# A nanobody at the surface of a bacterial UPF0102 protein

The target is the bacterial UPF0102 protein SAMN05444583_101238.

Target sequence: MARNLELGALGEDMAAGHLTRAGMTILARNWRCRYGELDLIARDGEAVVFVEVKTRSGRGYGTPAEAVTFAKRGRIRRLAGLWLAEQPHGWRQVRFDVVAVIVESGRDPVLEHLRAVF

Starting nanobody, numbered sequentially along the chain: EVQLVESGGGLVQPGRSLTLSCAASGFEHFEYLAGWYRQAPGKQRELVAAISRSNRFYADSVKGRFTISRDNAKNSIYLQMNSLRPEDTALYYCAAFQDGGNLTSYWGQGTQVTVSS

Predicted structure:
Amino acid sequence: MARNLELGALGEDMAAGHLTRAGMTILARNWRCRYGELDLIARDGEAVVFVEVKTRSGRGYGTPAEAVTFAKRGRIRRLAGLWLAEQPHGWRQVRFDVVAVIVESGRDPVLEHLRAVF
Amino acid sequence: EVQLVESGGGLVQPGRSLTLSCAASGFEHFEYLAGWYRQAPGKQRELVAAISRSNRFYADSVKGRFTISRDNAKNSIYLQMNSLRPEDTALYYCAAFQDGGNLTSYWGQGTQVTVSS
């Protein structure tokens, strides 16, 4: 739906900017292959970090980590493996982060960066 | 010190247009996330439109009628408001958000838009 796409794109911009200000380098955004898509891929020192961006409306009762289901985590790991196989060099560490963004009427925007969620 | 100054509000008839402007001092405040909010009497402040580094968002109530834009060289954002309706009557606030680990918000004083015959 157009509204959800616009909000998601805004959230990904915010996440990318946050990662950059945290000292990370964005390697790819919305990387696609025939099996799916990864939201953000970044370098943090010696680690490559696969970042899932979750934009939510303010009545979320679970943690941001709970917003990435067990099945979704498996898919992200598989796609990360495919991305890594395409790289000309290896990485010493691999990490999976979540950035949760809330942009909703009645409240100031909130961003939470959860490192090494899975 | 960050200061946000809105301008362009006024009294207009239904169906007319207005352009709101917001100029910031305190370099870089519109590069990350900025937006226009509005508050009608007795209601919560609501997001009208937002602009990030590369993307824009609009509330359903204004989509297709309002356009947010940014001029980084002038450190300004704008809200073009077309086909104004009485329900658009509100105090309109410019906001900027800066990321220093947590988001810090900055708000203008607001500019009144009144849509009435």

Every structure here, and every gain, loss or tie in binding, is computed rather than measured.

## The binding loops and their flanks

The first variant is Leu33→Met/Ser52→Val/Asn55→Tyr/Asp99→Lys. In the starting binder, Leu33 rests against target Leu10, Met14 and Pro109, Ser52 and Asn55 hydrogen-bond to target Asp13, and Asp99 engages target His18 and Arg21. Due to these mutations, the predicted interaction is severely undermined. No reliable binding mode emerges, so the cause is uncertain, though removing polar partners of Asp13 and bringing lysine near an arginine could both be costly.

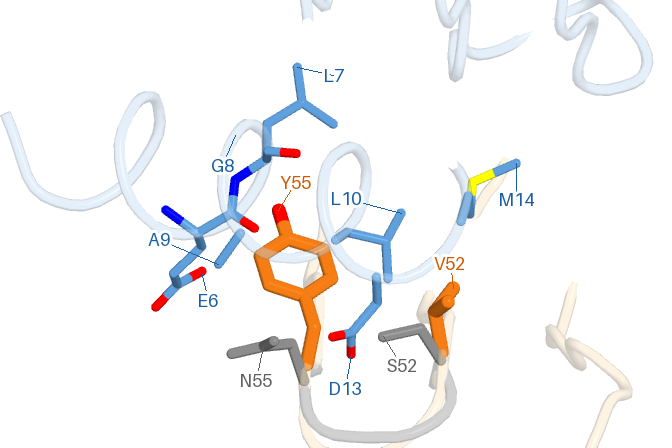
Asn55→Tyr and Ser52→Val are laid onto the earlier pose near target Ala9, Leu10 and Asp13, with old side chains gray, new ones orange and target residues blue. Here and below, any dashes link polar atoms that lie close in one sampled model; the text follows the consensus of the predictions, so the two can differ.

Ser105→Thr adds a methyl group to a CDR3 serine that hydrogen-bonds to target Asp108. With it in place, the binder is expected to bind less well. Threonine touches Asp108 without the hydrogen bond, and CDR2 loses contacts with target Leu10 and Arg3, suggesting that the branched side chain shifts how the binder sits.

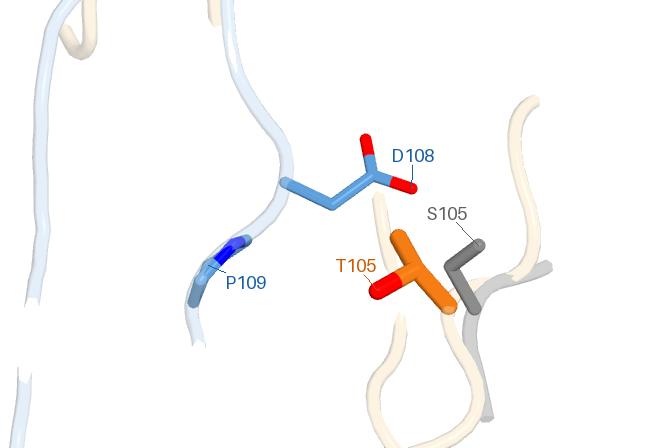
Ser105→Thr is shown beside target Asp108 and Pro109.

Tyr58→His/Ala59→Asp/Ser105→Gly changes the same serine along with Tyr58, which grazes target Glu6, and Ala59, which has no lasting contact. Introduced into this binder, the set is a predicted improvement, and it becomes the current lead. His58 makes a backbone hydrogen bond to Glu6, Asp59 forms a salt bridge with target Arg3, and Gly105 lets go of Asp108. The new polar contacts may outweigh that loss, but no single mutation can take the credit.

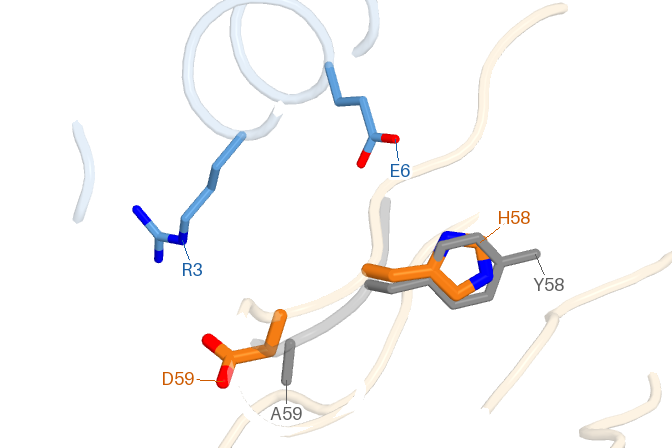
Tyr58→His and Ala59→Asp are shown with target Arg3 and Glu6.

Asp99→Pro replaces a residue that hydrogen-bonds to target His18 and, in the current lead, forms a salt bridge with target Arg21. The modelled interaction is weakened by the change. Proline only leans against Arg21, and the missing carboxylate is the likely cost.

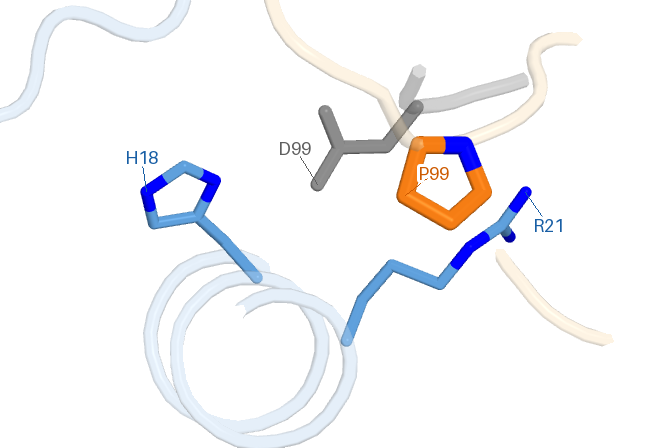
Asp99→Pro is shown with target His18 and Arg21.

Phe57→Leu exchanges a CDR2 ring lying against target Arg3 and Leu7 for a smaller hydrophobic group. With leucine in place, the binder is predicted to bind better, and this variant is now the current lead. Leu57 keeps Leu7 and touches target Glu6 instead of Arg3, so its shape may suit this face of the helix better than a flat ring does.

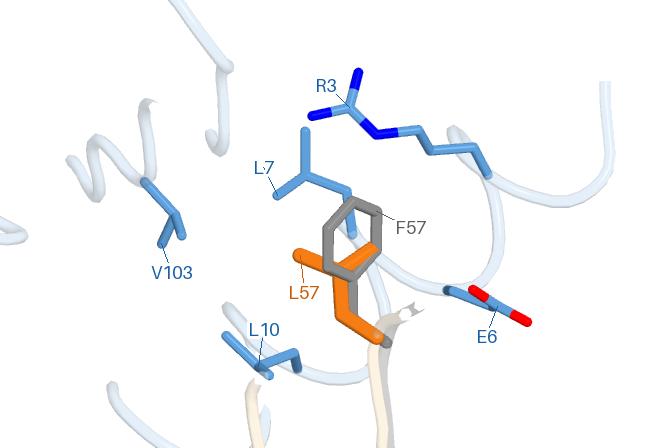
Phe57→Leu is shown among target Arg3, Glu6, Leu7 and Leu10.

## Around target Asp13 and along CDR3

In Ser52→Glu/Arg53→Gly/Gly101→Tyr, the old serine hydrogen-bonds to target Asp13 and touches Leu10, while Arg53 and Gly101 only brush target Asp13 and His18, respectively. This combination is a large setback for predicted binding. The binder cannot be placed with confidence. Repulsion between Glu52 and Asp13 is a reasonable suspect, although the other mutations could also reshape their loops.

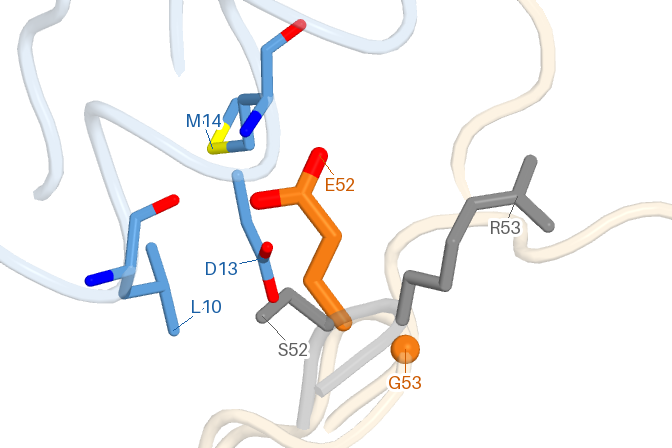
Ser52→Glu and Arg53→Gly are overlaid on the earlier pose beside target Leu10, Asp13 and Met14.

Gly105→Thr puts a side chain where the current lead has no persistent target contact. Due to this mutation, the computed interaction is greatly weakened. Thr105 both touches and hydrogen-bonds to target Asp108, while binder Phe97 loses its contact with that residue. This trade hardly explains the size of the drop, but it shows that an added hydrogen bond need not be a net gain.

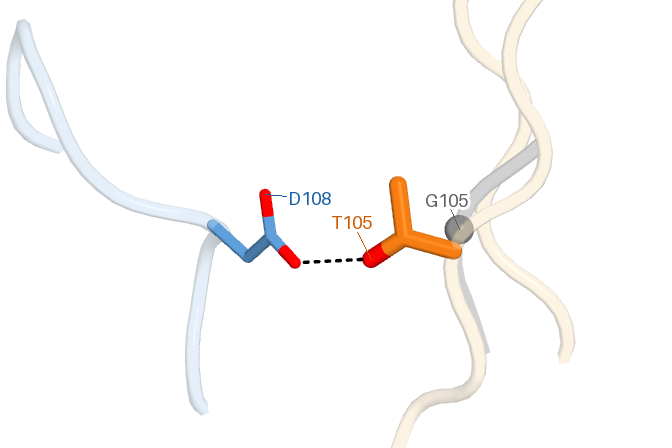
Gly105→Thr is shown next to target Asp108.

Gly101→Pro stiffens a CDR3 position that just reaches target His18. With proline there, the binder is expected to bind about as well as before, and the current lead stays. Pro101 makes no lasting contact, so probably little is at stake here.

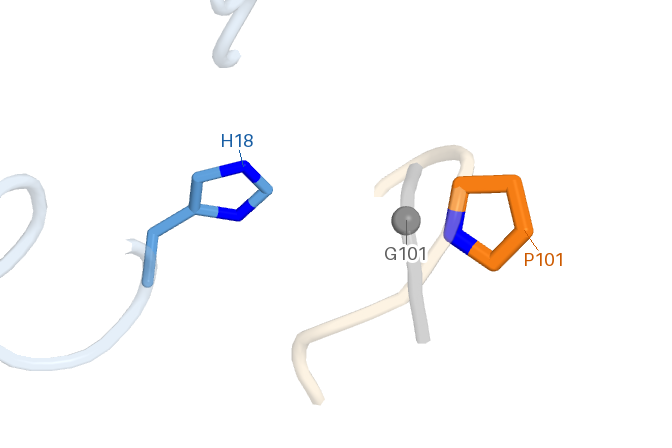
Gly101→Pro is shown with target His18.

Next comes Tyr32→Ile/Leu57→Tyr/Gln98→Glu/Gly100→Thr. Binder Tyr32 lies against target Met14 and Gly17 and hydrogen-bonds to the Met14 backbone, while Leu57 touches target Glu6 and Leu7. Gln98 has no regular partner, and Gly100 skims target Arg21. Together, the mutations are a setback for modelled binding. Ile32 keeps only Gly17, Tyr57 keeps only Leu7, and neither new CDR3 residue engages. At target Asp13, binder Arg53 gains a backbone hydrogen bond while Asn55 loses its side-chain bond. An aromatic ring may again fit position 57 less well, but this variant does not isolate it.

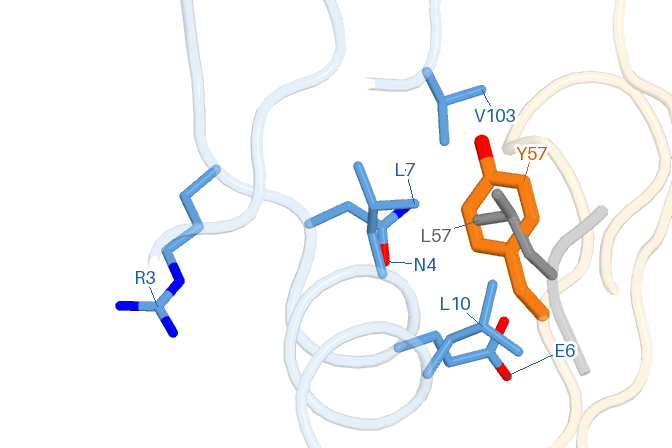
Leu57→Tyr is shown among target Arg3, Glu6, Leu7 and Leu10.

Asn55→Ser shortens a residue that touches target Ala9 and Leu10 and hydrogen-bonds to Asp13 and the Ala9 backbone. The predicted interaction is essentially undisturbed, and the current lead keeps asparagine. Serine retains the packing and the backbone bond to Asp13 but gives up the side-chain bonds. Its neighbours appear to compensate: binder Arg53 and Ser54 gain hydrogen bonds to Asp13, and Leu57 reaches Leu10.

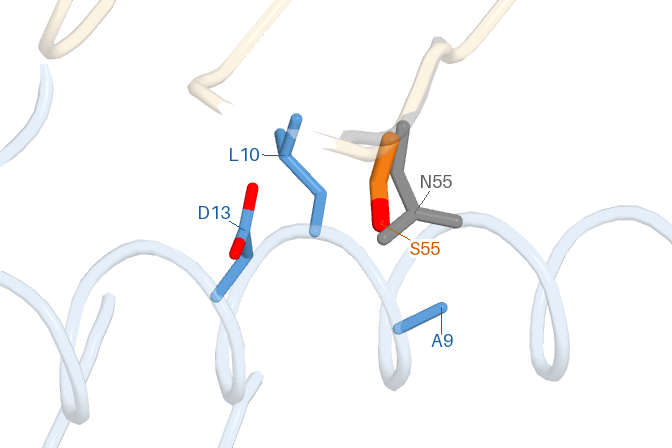
Asn55→Ser is shown with target Ala9, Leu10 and Asp13.

Leu57→Phe/Asp99→Thr/Gly101→Glu/Leu103→Trp spans several patches. Leu57 meets target Glu6 and Leu7, Asp99 holds target His18 and Arg21, Gly101 grazes His18, and Leu103 covers target Pro109, Val110 and Leu111. With these mutations in place, the binder is predicted to bind far worse. There is no dependable complex to inspect. The set undoes the earlier gain at 57 and removes the carboxylate at 99, and tryptophan may also crowd position 103.

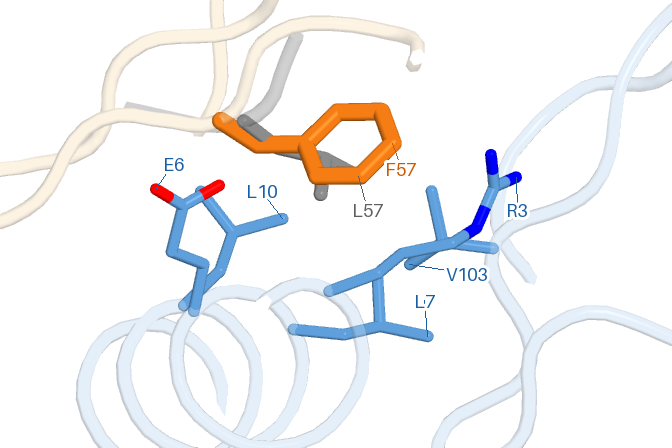
Leu57→Phe is shown near target Arg3, Glu6, Leu7 and Leu10.

Arg53→His/Asn55→Trp/Gly100→Asp alters the asparagine nestled against target Ala9, Leu10 and Asp13, plus residues that lightly touch target Asp13 and Arg21. Introduced together, they are a major setback for computed binding. The binder finds no convincing position. As with the earlier tyrosine, a bulky ring at 55 may be hard to accommodate, though neither is tested alone.

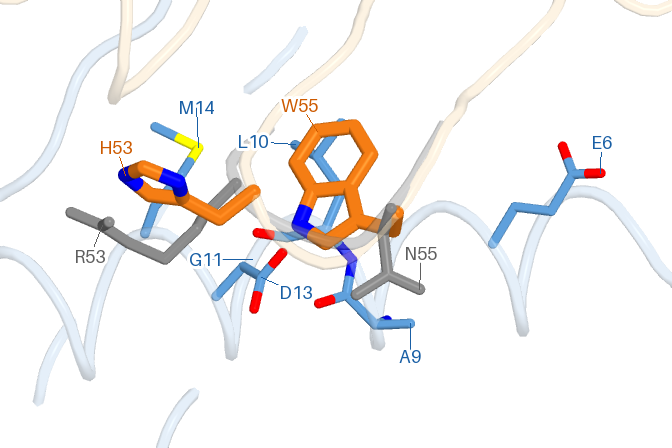
Asn55→Trp and Arg53→His are laid onto the earlier pose near target Ala9, Leu10 and Asp13.

Tyr32→Thr/Ser54→Arg/Asn55→Ser/Asn102→Gly changes that asparagine too. Of the other residues, Tyr32 contacts target Met14 and Gly17, Ser54 bonds through its backbone to target Asp13, and Asn102 has no stable contact. Due to these mutations, the predicted interaction is reinforced, giving a new current lead. Arg54 keeps the backbone bond and lies against Asp13, despite the nearby positive charge of target Arg29. Ser55 bonds to the target's Ala9 backbone, while Thr32 and Gly102 only skim the surface.

Elsewhere, binder Arg53 gains a backbone bond to Asp13, Leu57 picks up target Leu10 as Ser52 releases it, and the salt bridge from Asp59 to target Arg3 reappears. Since Asn55→Ser alone is neutral, the gain probably comes from the other mutations or from their combination.

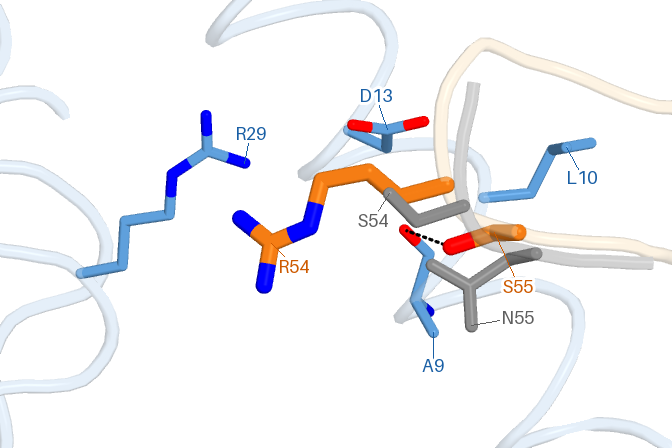
Asn55→Ser and Ser54→Arg are shown with target Ala9, Leu10, Asp13 and Arg29.

## The target's helical face and the loop beside it

In Leu33→Pro/Gly101→Pro/Gly105→Thr, the old leucine bridges target Leu10, Met14 and Pro109, Gly101 now brushes target Leu111, and Gly105 has no steady partner. With this set in place, the binder is expected to bind much worse. No trustworthy arrangement results. Thr105 is already unfavorable alone, and losing the leucine's hydrophobic contacts may add to the damage.

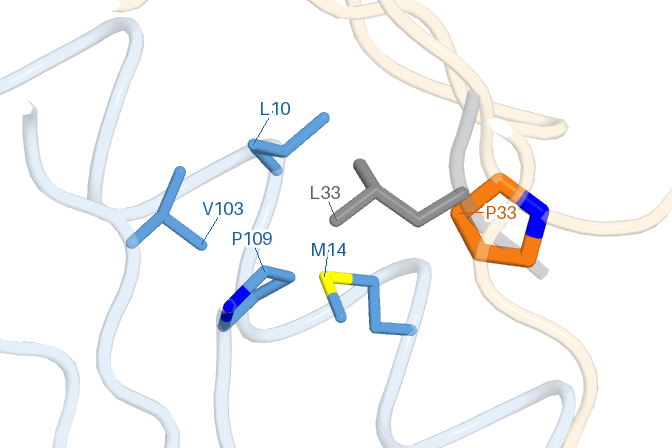
Leu33→Pro is overlaid on the earlier pose among target Leu10, Met14, Val103 and Pro109.

Thr32→Val/Ser52→Gly/Arg53→Pro/Asp99→Pro reaches into every CDR. Thr32 grazes target Met14 and Arg21, Ser52 and the Arg53 backbone hydrogen-bond to target Asp13, and Asp99 bonds to target His18. The combination is a large setback for predicted binding. Val32 loses contact, and Gly52, Pro53 and Pro99 touch the target without those hydrogen bonds. Binder Ser55 switches its bond from target Ala9 to Asp13, and His58 releases target Glu6. The lost polar contacts probably outweigh the gains; proline, notably, has no backbone NH to donate.

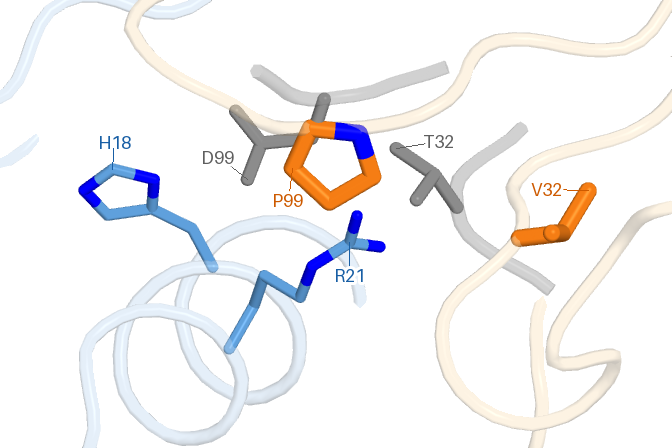
Asp99→Pro and Thr32→Val are shown with target His18 and Arg21.

In Ile51→Val/Ser55→Phe/Asp59→Tyr, the isoleucine scarcely reaches target Leu10, the serine bonds to the target's Ala9 backbone, and the aspartate pairs with target Arg3. Due to these changes, the modelled interaction is undermined. Val51 behaves much like isoleucine, Phe55 spreads over Ala9, Leu10 and Asp13, and Tyr59 touches the target's Ser105. Binder Arg54 gains a salt bridge to Asp13, but Leu57 loses Leu10 and His58 loses its bond to target Glu6. The added packing seems a poor exchange for the polar contacts at 55 and 59.

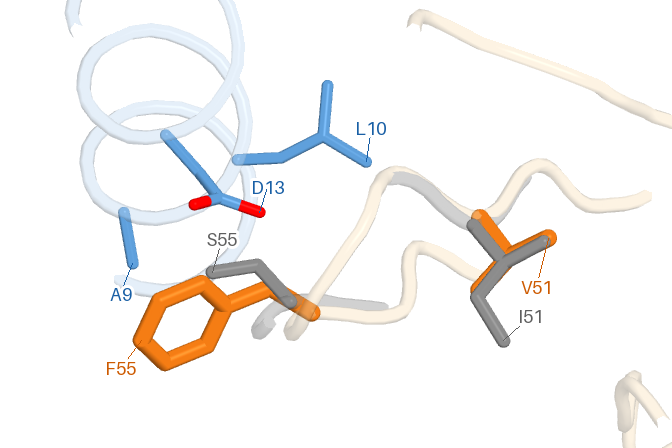
Ser55→Phe and Ile51→Val are shown beside target Ala9, Leu10 and Asp13.

Asp99→Pro is now made alone in the current lead, where the aspartate hydrogen-bonds to target His18 and touches Arg21. With proline in place, the binder is predicted to bind far worse. Pro99 touches both residues and bonds to Arg21 through its backbone, but binder Leu57 loses target Glu6 and Leu7, hinting at a shift across the interface. The His18 hydrogen bond disappears in every Pro99 variant, making it a likely common cause.

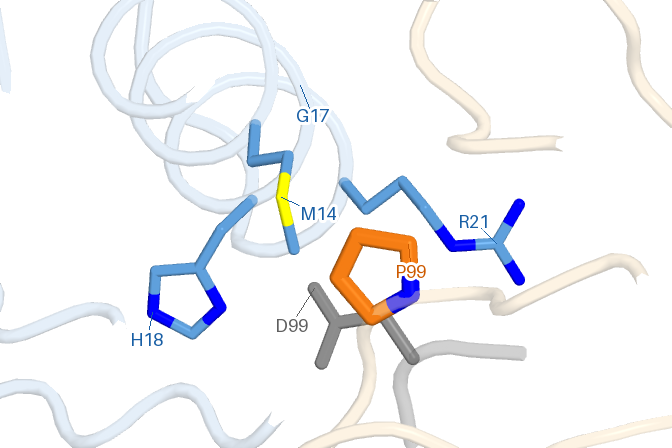
Asp99→Pro is shown near target Met14, Gly17, His18 and Arg21.

Leu33→Pro, on its own, replaces the CDR1 side chain that lies against target Leu10, Met14 and Pro109. Introduced into this binder, it is a severe setback for computed binding. The complex has no well-defined arrangement. Proline probably removes hydrophobic packing, distorts the local backbone, or both.

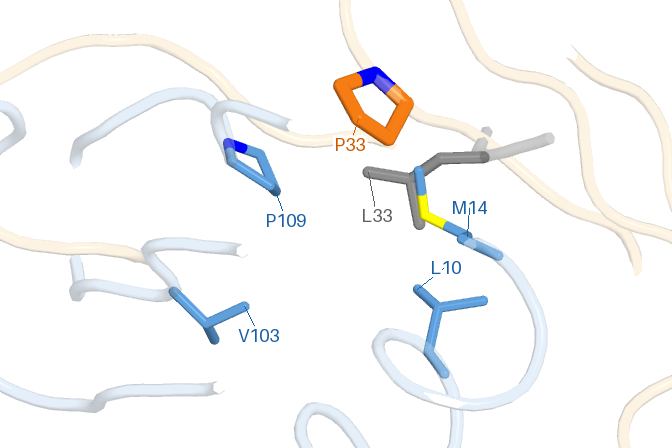
Leu33→Pro is shown with target Leu10, Met14, Val103 and Pro109.

Gly105→Thr is also made alone in this lead, where the glycine still has no lasting target contact. The predicted interaction is weakened as a result. Thr105 only grazes target Asp108, binder Phe97 loses Asp108, and His58 loses its bond to target Glu6. Threonine fares worse here whether or not it hydrogen-bonds, which points to its branched shape or backbone preferences.

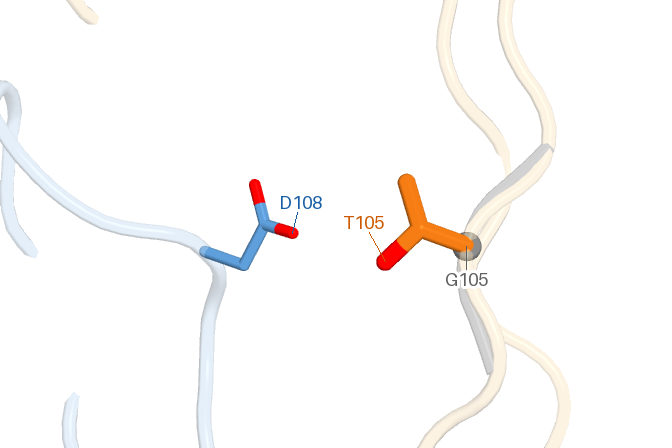
Gly105→Thr is shown beside target Asp108.

## The interface as a whole

The best design carries Tyr32→Thr/Ser54→Arg/Asn55→Ser/Phe57→Leu/Tyr58→His/Ala59→Asp/Asn102→Gly/Ser105→Gly. It is predicted to bind far better than the starting nanobody, and its interface is modelled with confidence.

Final sequence: EVQLVESGGGLVQPGRSLTLSCAASGFEHFETLAGWYRQAPGKQRELVAAISRRSRLHDDSVKGRFTISRDNAKNSIYLQMNSLRPEDTALYYCAAFQDGGGLTGYWGQGTQVTVSS

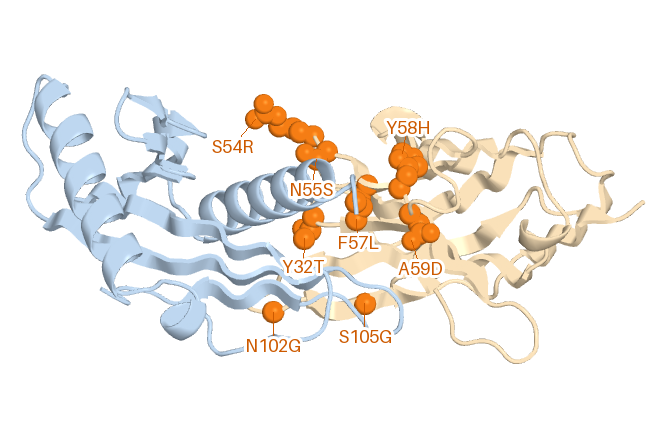
The whole final complex is shown with the target pale blue, the binder pale orange and side chains that differ from the start as orange spheres.

The predictions favor a binder that covers the target's hydrophobic patches and pairs with the charged residues around them. Binder Leu33 spans target Leu10, Met14 and Pro109, while Phe97 and Leu103 cover the target stretch from Asp108 to Leu111. At position 57, against target Leu7 and Leu10, leucine is preferred to an aromatic ring.

Around target Asp13, they favor small polar side chains at binder positions 52 and 55, with backbone hydrogen bonds from 53 and 54. Aspartate suits position 99, facing target His18 and Arg21, and appears to suit position 59, facing target Arg3. The binder's His58 backbone and framework Lys63 engage target Glu6, and the backbones of framework Arg45 and Leu47 bond to target Gly106 and Ser105.

The clearest things to avoid, each tested alone, are proline at 33 or 99 and threonine at 105, where the best design has glycine. Large rings at 55 and replacements for Ser52 also look unfavorable in the predictions, although that evidence comes only from variants with several mutations.